Tuning a nanobody against MntR

MntR is a bacterial transcriptional regulator. The site considered here is almost entirely helical, and mixes greasy side chains with polar and charged ones.

The target sequence is: MLTSTLEDYLEAIIILTKKNKKARIKDIGQHLKVKNPSVVSAVSTLIENGYARQKRYSHVELTQKGRIAAEQIHQKHKTIAKFLKDILKIDEHTAKKDACKIEHIISPQTYKKILLALEETER

The starting nanobody is: EVQLVESGGGLVQPGGSLRLSCAASGFTFDPQSAAWFRQAPGKEREGVSGIRLQTGRTYYADSVKGRFTISSDNAKNTVYLQMNSLRPEDTAVYYCARTFDYLGPPLSPSSYDYWGKGTLVTVSS

Folding the sequences together gives this model.
């Protein structure tokens, strides 16, 4: 079971990997606004659980298990943010902030209703 | 490792039917989209049909509407394409694809991250 904190790290790693080809400890800390010891601790936990591995020059790579988990979390964030912005008409900044919080706690039933609502606007 | 394996292709006469299957392994069940694409010799890969696996919503290219039906069996992690009233123009290699992204256009190849190797469908007399 992933904690919401570890989910944020997985999402940060996949975002940084897509942007820069590499996710370094320093960059993860800057992205999440946390200090390097916290990043090292979280990455160590991800490695122990098979989500990540650490390569030369202090960069972190996701395993296939880790990439799948990170993609799922990131998709959930994008979908919830779009619902808040497009359906509930929340400003983009607030929608993204709220989505970051909601994505960790939302039940599958509620998430499915959000998907159905988004599909209705597609006609 | 994630794998998508198509099956069910073959040779069939015009007016005939085939059912394609796409079995996925290496995924846990998640909200995701699946689709079928096809590519005829000398042509670009084109979207045929898509499905939002969480909600069941389906999408079809105009050229196949009313003849093709996409469906899924989530328990078997398998997506199907039932192809009826086949025409010579349906001859192509058919690929299945999947993505975690619910927001991209469902019949665009750029929306999909995971692809099968394809199965050949030939519709000929």
């Amino acid at each position: 079971m992933l904690t919401s904190t570890l989910e944020d790290y997985l999402e940060a790693i996949i975002i940084l990997t897509k942007k820069n080809k590499k996710a370094r400890i320093k960059d993860i800390g800057q992205h999440l606004k946390v200090k390097n010891p916290s990043v090292v601790s979280a990455v160590s936990t991800l490695i122990e659980n098979g989500y990540a591995r650490q390569k030369r020059y202090s960069h972190v790579e996701l395993t296939q298990k880790g990439r799948i988990a990170a993609e799922q979390i990131h998709q959930k964030h994008k979908t919830i943010a779009k619902f808040l912005k497009d359906i509930l008409k929340i400003d983009e900044h607030t929608a993204k902030k709220d989505a970051c919080k909601i994505e960790h706690i939302i039940s599958p039933q509620t998430y499915k209703k959000i998907l159905l609502a988004l599909e209705e606007t597609e006609r | 490792e994630v794998q998508l394996v198509e099956s069910g292709g073959g040779l069939v006469q015009p007016g005939g039917s085939l059912r394609l299957s796409c079995a996925a392994s290496g995924f846990t069940f998640d909200p995701q989209s699946a689709a079928w694409f096809r590519q005829a010799p000398g042509k670009e890969r084109e979207g045929v049909s898509g499905i939002r696996l969480q909600t069941g919503r389906t999408y079809y290219a105009d050229s196949v509407k009313g003849r093709f039906t996409i469906s899924s069996d989530n328990a078997k992690n398998t997506v199907y394409l039932q192809m009826n009233s086949l025409r010579p123009e349906d001859t192509a290699v058919y690929y299945c694809a999947r993505t975690f992204d619910y927001l991209g256009p469902p019949l665009s190849p750029s929306s999909y991250d995971y692809w099968g190797k394809g199965t050949l469908v030939t519709v000929s007399s």

All structures and binding outcomes here are computed predictions, not measurements. Residues are numbered sequentially along each chain, not by an antibody scheme. Each variant is compared with its parent, the best design so far, and mutations are always in the nanobody.

At the start, CDR1 touches the target's Gln72 and Tyr111, and CDR2 meets its Leu115, Leu116, Glu119 and Glu122. CDR3 reaches from target Ile68 to Lys82 and across to Leu115.

The first variant, Asp30→Glu + Asp101→Tyr + Tyr102→Met, ranks far worse. In the parent, Asp30 hydrogen-bonds to target Gln72, Asp101 forms a salt bridge with target Lys78, and Tyr102 touches target Gln75 and Leu115. The variant cannot be placed reliably. Removing the charge at 101 is a plausible cause, but the mutations cannot be separated.

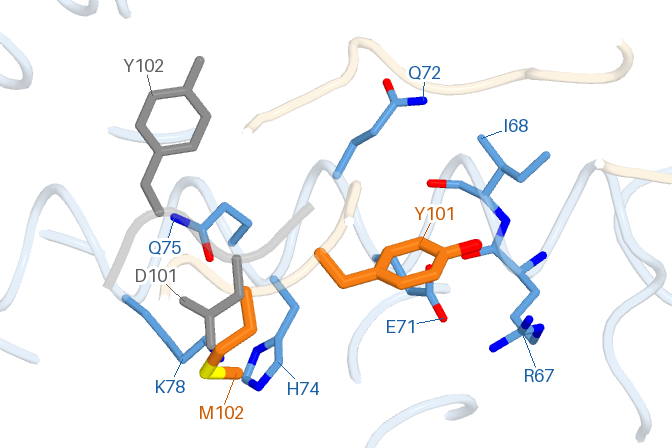
Tyr102→Met and Asp101→Tyr overlaid on the parent's pose near target Gln75 and Lys78, with old side chains gray, new ones orange and target residues blue. These views use one predicted model apiece and draw its polar contacts as dashes; the text follows the consensus of the predictions, so the two can differ.

Gln32→Glu + Gln54→Phe + Tyr102→Asn ranks better and becomes the parent. In CDR2, Gln54 touched only target Leu115, while Phe54 also reaches Tyr111 and Lys112, suggesting that this patch welcomes a hydrophobic group. Asn102 keeps target Leu115 but gives up the backbone hydrogen bond to Gln75. Neither residue at 32 makes a lasting contact.

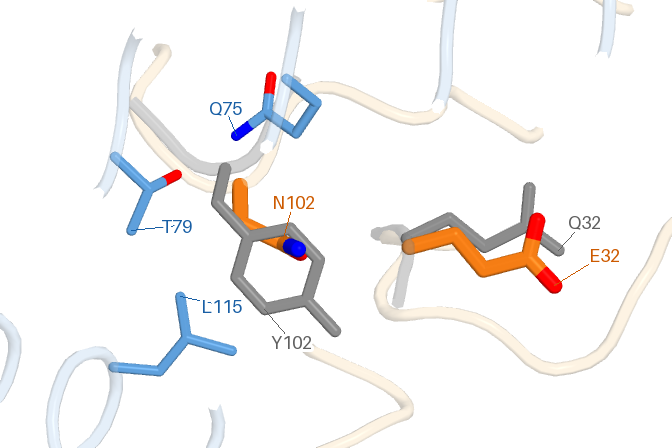
Tyr102→Asn and Gln32→Glu, with target Gln75, Thr79 and Leu115.

With Asp30→Asn + Phe54→Leu + Asn102→Tyr, the ranking is about level, so the parent stays. Position 30 loses a marginal touch on target Gln72. Leu54 holds target Tyr111 and Leu115 but not Lys112, and Tyr102 meets Leu115 as asparagine did. These modest shifts fit the unchanged outcome.

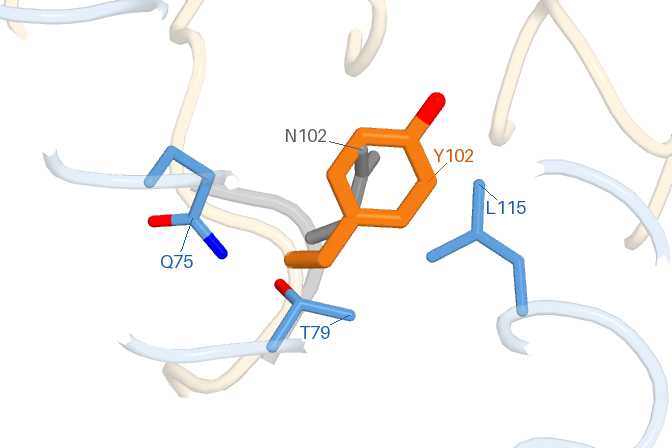
Asn102→Tyr beside target Gln75, Thr79 and Leu115.

Phe54→Ile + Leu103→Phe is a better predicted binder, and both mutations carry forward. Ile54 retains target Tyr111, Lys112 and Leu115 with a smaller side chain. In CDR3, Leu103 lay against target Lys78 and Lys82, and Phe103 adds Thr79 and Leu118. Its ring probably makes fuller use of the nonpolar surface, which includes the lysines' hydrocarbon stems. The nanobody's Phe27 also gains contact with target Ile68.

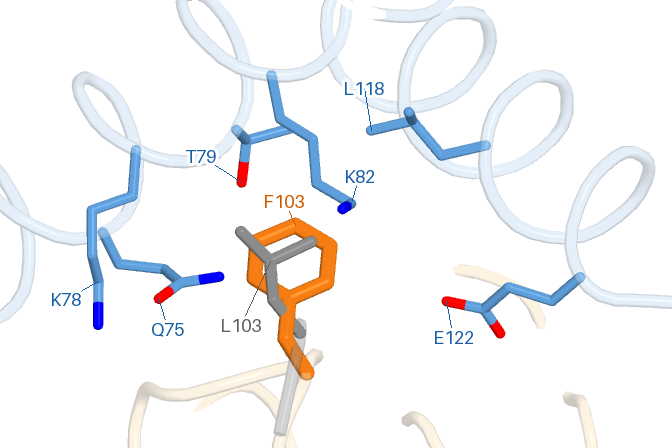
Leu103→Phe among target Lys78, Thr79, Lys82 and Leu118.

The single reversal Ile54→Phe ranks far worse. The ring now touches only target Leu115, losing Tyr111 and Lys112. Phe54 reached all of them when position 103 was leucine, so the positions appear coupled: the pose adopted with Phe103 may suit the compact isoleucine better.

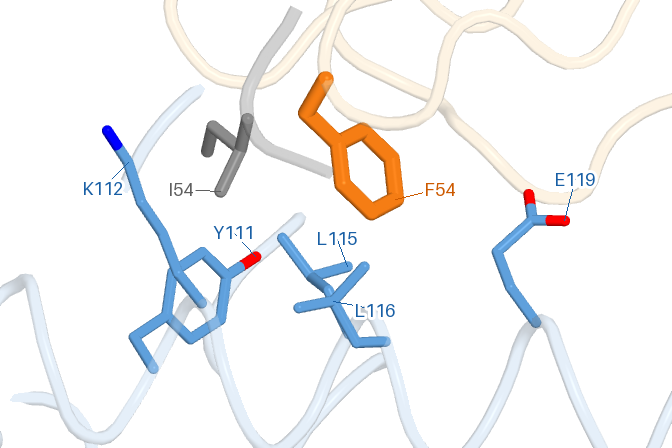
Ile54→Phe near target Tyr111, Lys112 and Leu115.

The calculation strongly disfavors Glu32→Tyr + Asn102→Tyr + Gly104→Ala. In the current parent, Glu32 rests against target Tyr111 and hydrogen-bonds to it, whereas Tyr32 only grazes Ile68 and Gln72. Tyr102 adds target Gln75 and Tyr111, and position 104 stays out of steady contact. The nanobody's Arg52 and Arg98 gain salt bridges, but its Phe27 and Phe29 leave target Ile68, and Phe29 also leaves Ala69. The lost CDR1 packing may outweigh the gains.

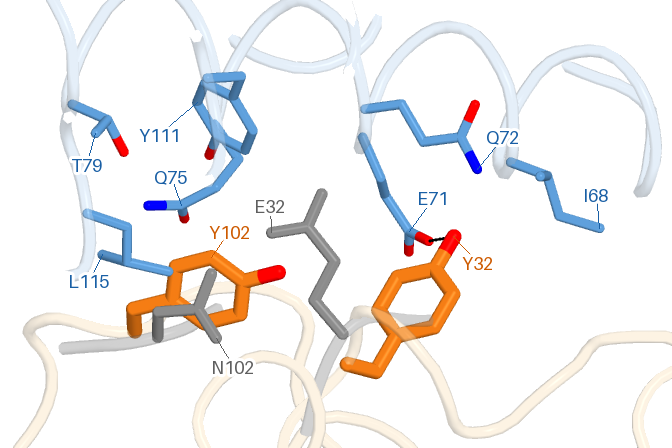
Asn102→Tyr and Glu32→Tyr, with target Ile68, Gln72, Gln75 and Tyr111.

On its own, Phe100→Leu makes a far poorer predicted binder. The CDR3 phenylalanine spans target Ile68, Glu71 and Gln72, but leucine reaches only Glu71, and the nanobody's Phe27 loses target Ile68 too. A broad ring seems needed to cover this face of the helix.

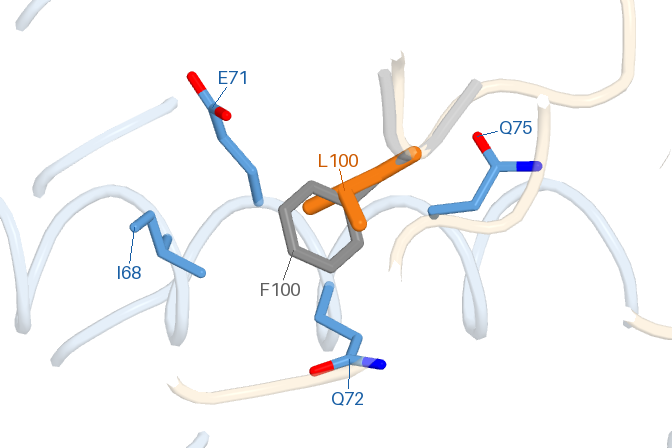
Phe100→Leu beside target Ile68, Glu71 and Gln72.

Glu32→Tyr + Asn102→Tyr + Phe103→Leu ranks worse. Position 32 trades its hydrogen bond with target Tyr111 for one with Gln72, and Tyr102 takes up a bond to Tyr111. Leu103 falls short of target Leu118. Elsewhere, the nanobody's Gly26 and Arg52 gain polar contacts, while Val2 leaves target Gln64 and Phe29 leaves Ile68 and Ala69. Again, new polar contacts apparently fail to make up for lost packing.

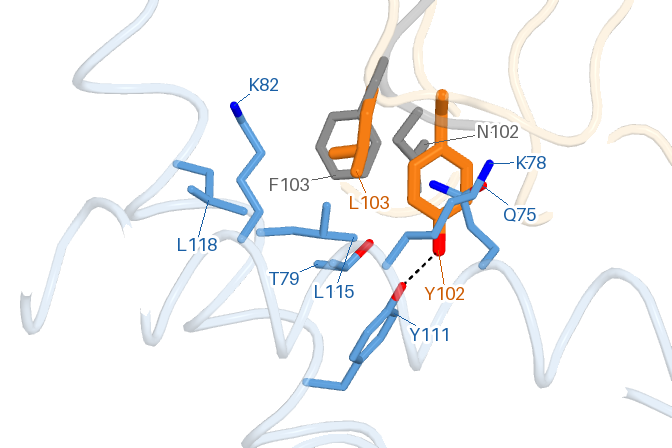
Phe103→Leu and Asn102→Tyr, with target Lys78, Tyr111 and Leu118.

Phe29→Trp + Phe100→Leu + Tyr114→Ser is strongly disfavored. Phe29 covered target Ile68, Ala69 and Gln72, but the bulkier tryptophan keeps only Ile68. Leu100 again misses Ile68, and the short Ser114 loses tyrosine's hydrogen bonds to target Arg67 and Glu71. Phe103 also slips off target Leu118. Since Leu100 was costly alone, the other mutations' share is unclear.

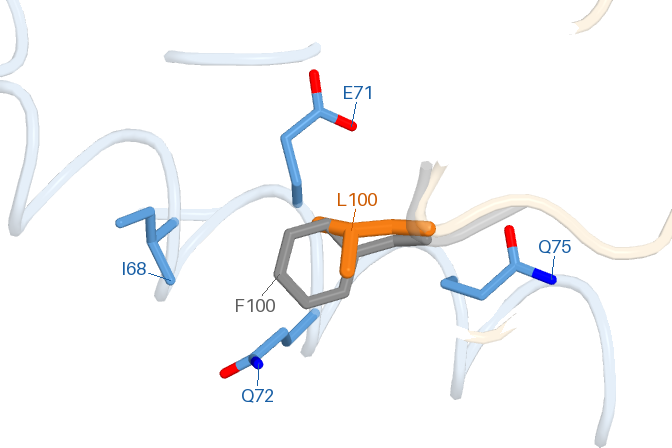
Phe100→Leu, with target Ile68, Glu71, Gln72 and Gln75.

Arg57→Lys + Phe100→Arg also ranks far worse, and yields no dependable model of the complex. The parent's Arg57 lies against target Glu119 and forms a salt bridge with Glu122. Lysine keeps the charge but lacks arginine's flat, forked tip. Arg100 puts a charge where a ring covered target Ile68, which could be the greater problem.

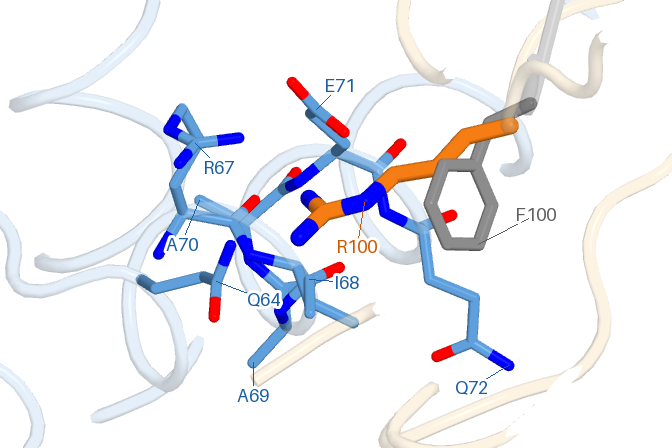
Phe100→Arg overlaid on the parent's pose near target Arg67, Ile68, Glu71 and Gln72.

Phe29→His is favored by the calculation and becomes the parent. Histidine touches the same target residues as phenylalanine, Ile68, Ala69 and Gln72, while the nanobody's Tyr114 loses its hydrogen bond to target Arg67. The contacts do not explain the gain, though a smaller, more polar ring may suit this partly polar patch.

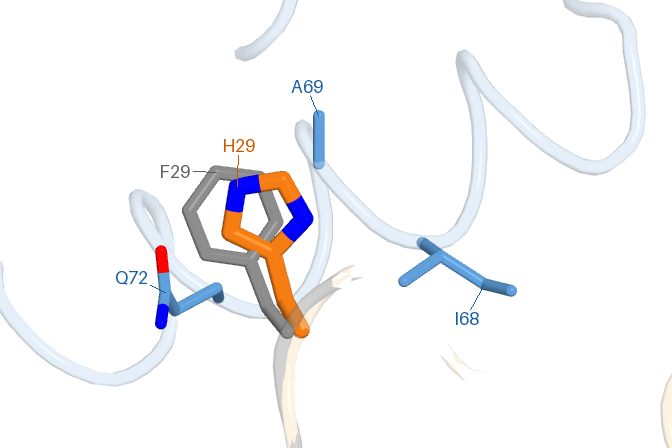
Phe29→His against target Ile68, Ala69 and Gln72.

Ile54→Tyr + Phe103→Tyr gives a much poorer predicted binder, with no trustworthy placement. Both mutations bring hydroxyls to largely nonpolar contacts, around target Leu115 and Leu118 respectively. A ring at 54 was already costly alongside Phe103, so Tyr103 cannot be judged separately.

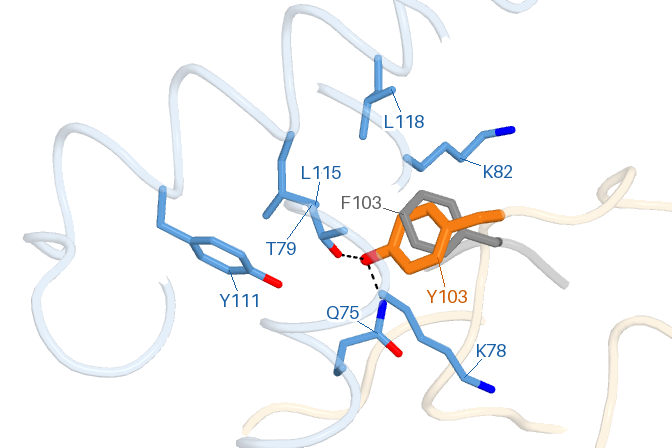
Phe103→Tyr near target Lys78, Thr79, Lys82 and Leu118.

Ile54→Asp ranks far worse, and the model no longer settles on a binding mode. Isoleucine lay against target Tyr111, Lys112 and Leu115. Although the lysine might offer a salt bridge, a short, charged side chain is probably a poor substitute for that hydrophobic contact.

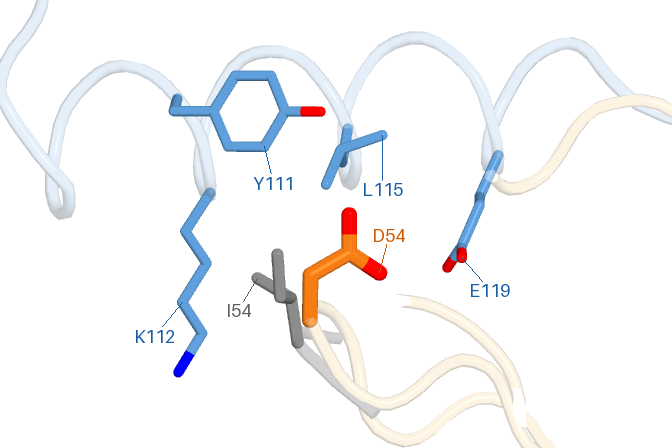
Ile54→Asp overlaid on the parent's pose beside target Tyr111, Lys112 and Leu115.

The calculation heavily disfavors Ile54→Leu + Thr55→Lys, leaving its position on the target uncertain. Thr55 nestled against target Leu115 and Leu116 and hydrogen-bonded to Glu119, a dual role that a long lysine may struggle to fill. Leu54 appeared in an earlier variant that ranked level, which casts suspicion on Lys55, although the background has since changed.

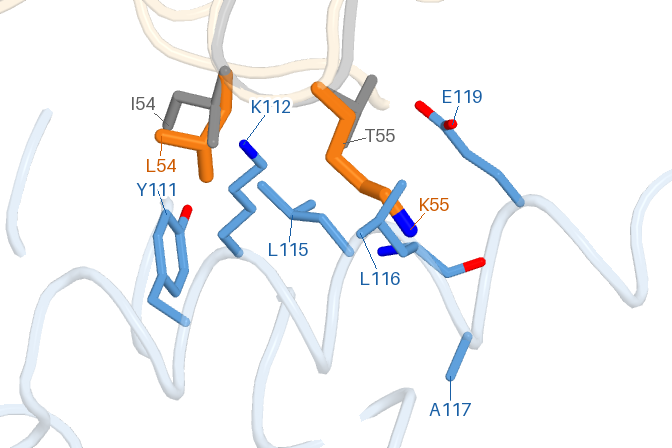
Thr55→Lys and Ile54→Leu overlaid on the parent's pose near target Leu115, Leu116 and Glu119.

Tyr59→Thr + Asp101→Tyr + Phe103→Ile ranks far worse and cannot be positioned with confidence. The parent's Tyr59 has no lasting target contact. The likelier costs are removing the charge that pairs with target Lys78 and the ring that reaches Leu118.

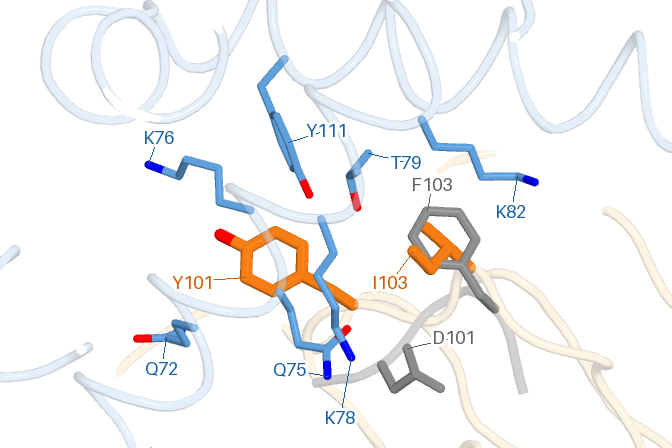
Phe103→Ile and Asp101→Tyr, with target Lys78, Thr79 and Lys82.

The best design overall is the His29 variant, which carries Phe29→His + Gln32→Glu + Gln54→Ile + Tyr102→Asn + Leu103→Phe. It ranks far better than the start, with moderate confidence in its predicted interface.

Its sequence is: EVQLVESGGGLVQPGGSLRLSCAASGFTHDPESAAWFRQAPGKEREGVSGIRLITGRTYYADSVKGRFTISSDNAKNTVYLQMNSLRPEDTAVYYCARTFDNFGPPLSPSSYDYWGKGTLVTVSS

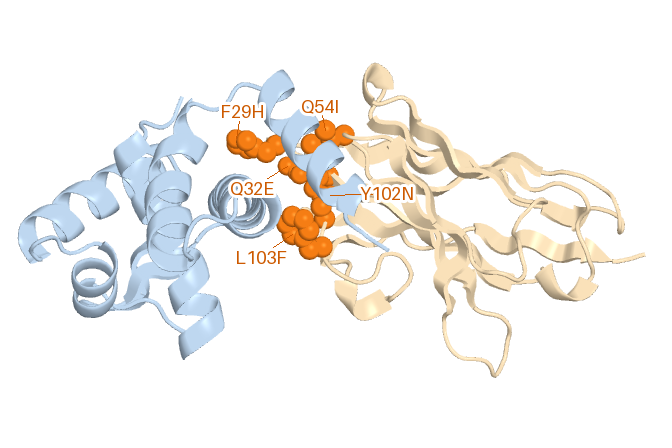
The final complex, with the target pale blue, the nanobody pale orange and side chains that differ from the start as orange spheres.

Against this target, the predictions favor well-fitted packing bordered by polar contacts. Single mutations give the clearest evidence: compact, hydrophobic Ile54 against target Tyr111, Lys112 and Leu115, aromatic Phe100 across target Ile68, Glu71 and Gln72, and the small polar ring of His29 by target Ile68 and Ala69. Phe103, reaching target Leu118, also appears valuable when paired with Ile54.

The best model also keeps Glu32 bonded to target Tyr111, Thr55 to target Glu119 and Tyr114 to target Glu71. Its salt bridges join Arg57 to target Glu122 and Asp101 to target Lys78. These positions were only changed in combination, so their individual worth is less certain. The predictions argue against aspartate at 54, a ring there alongside Phe103, leucine at 100, and giving up CDR1 packing around target Ile68 for extra polar contacts.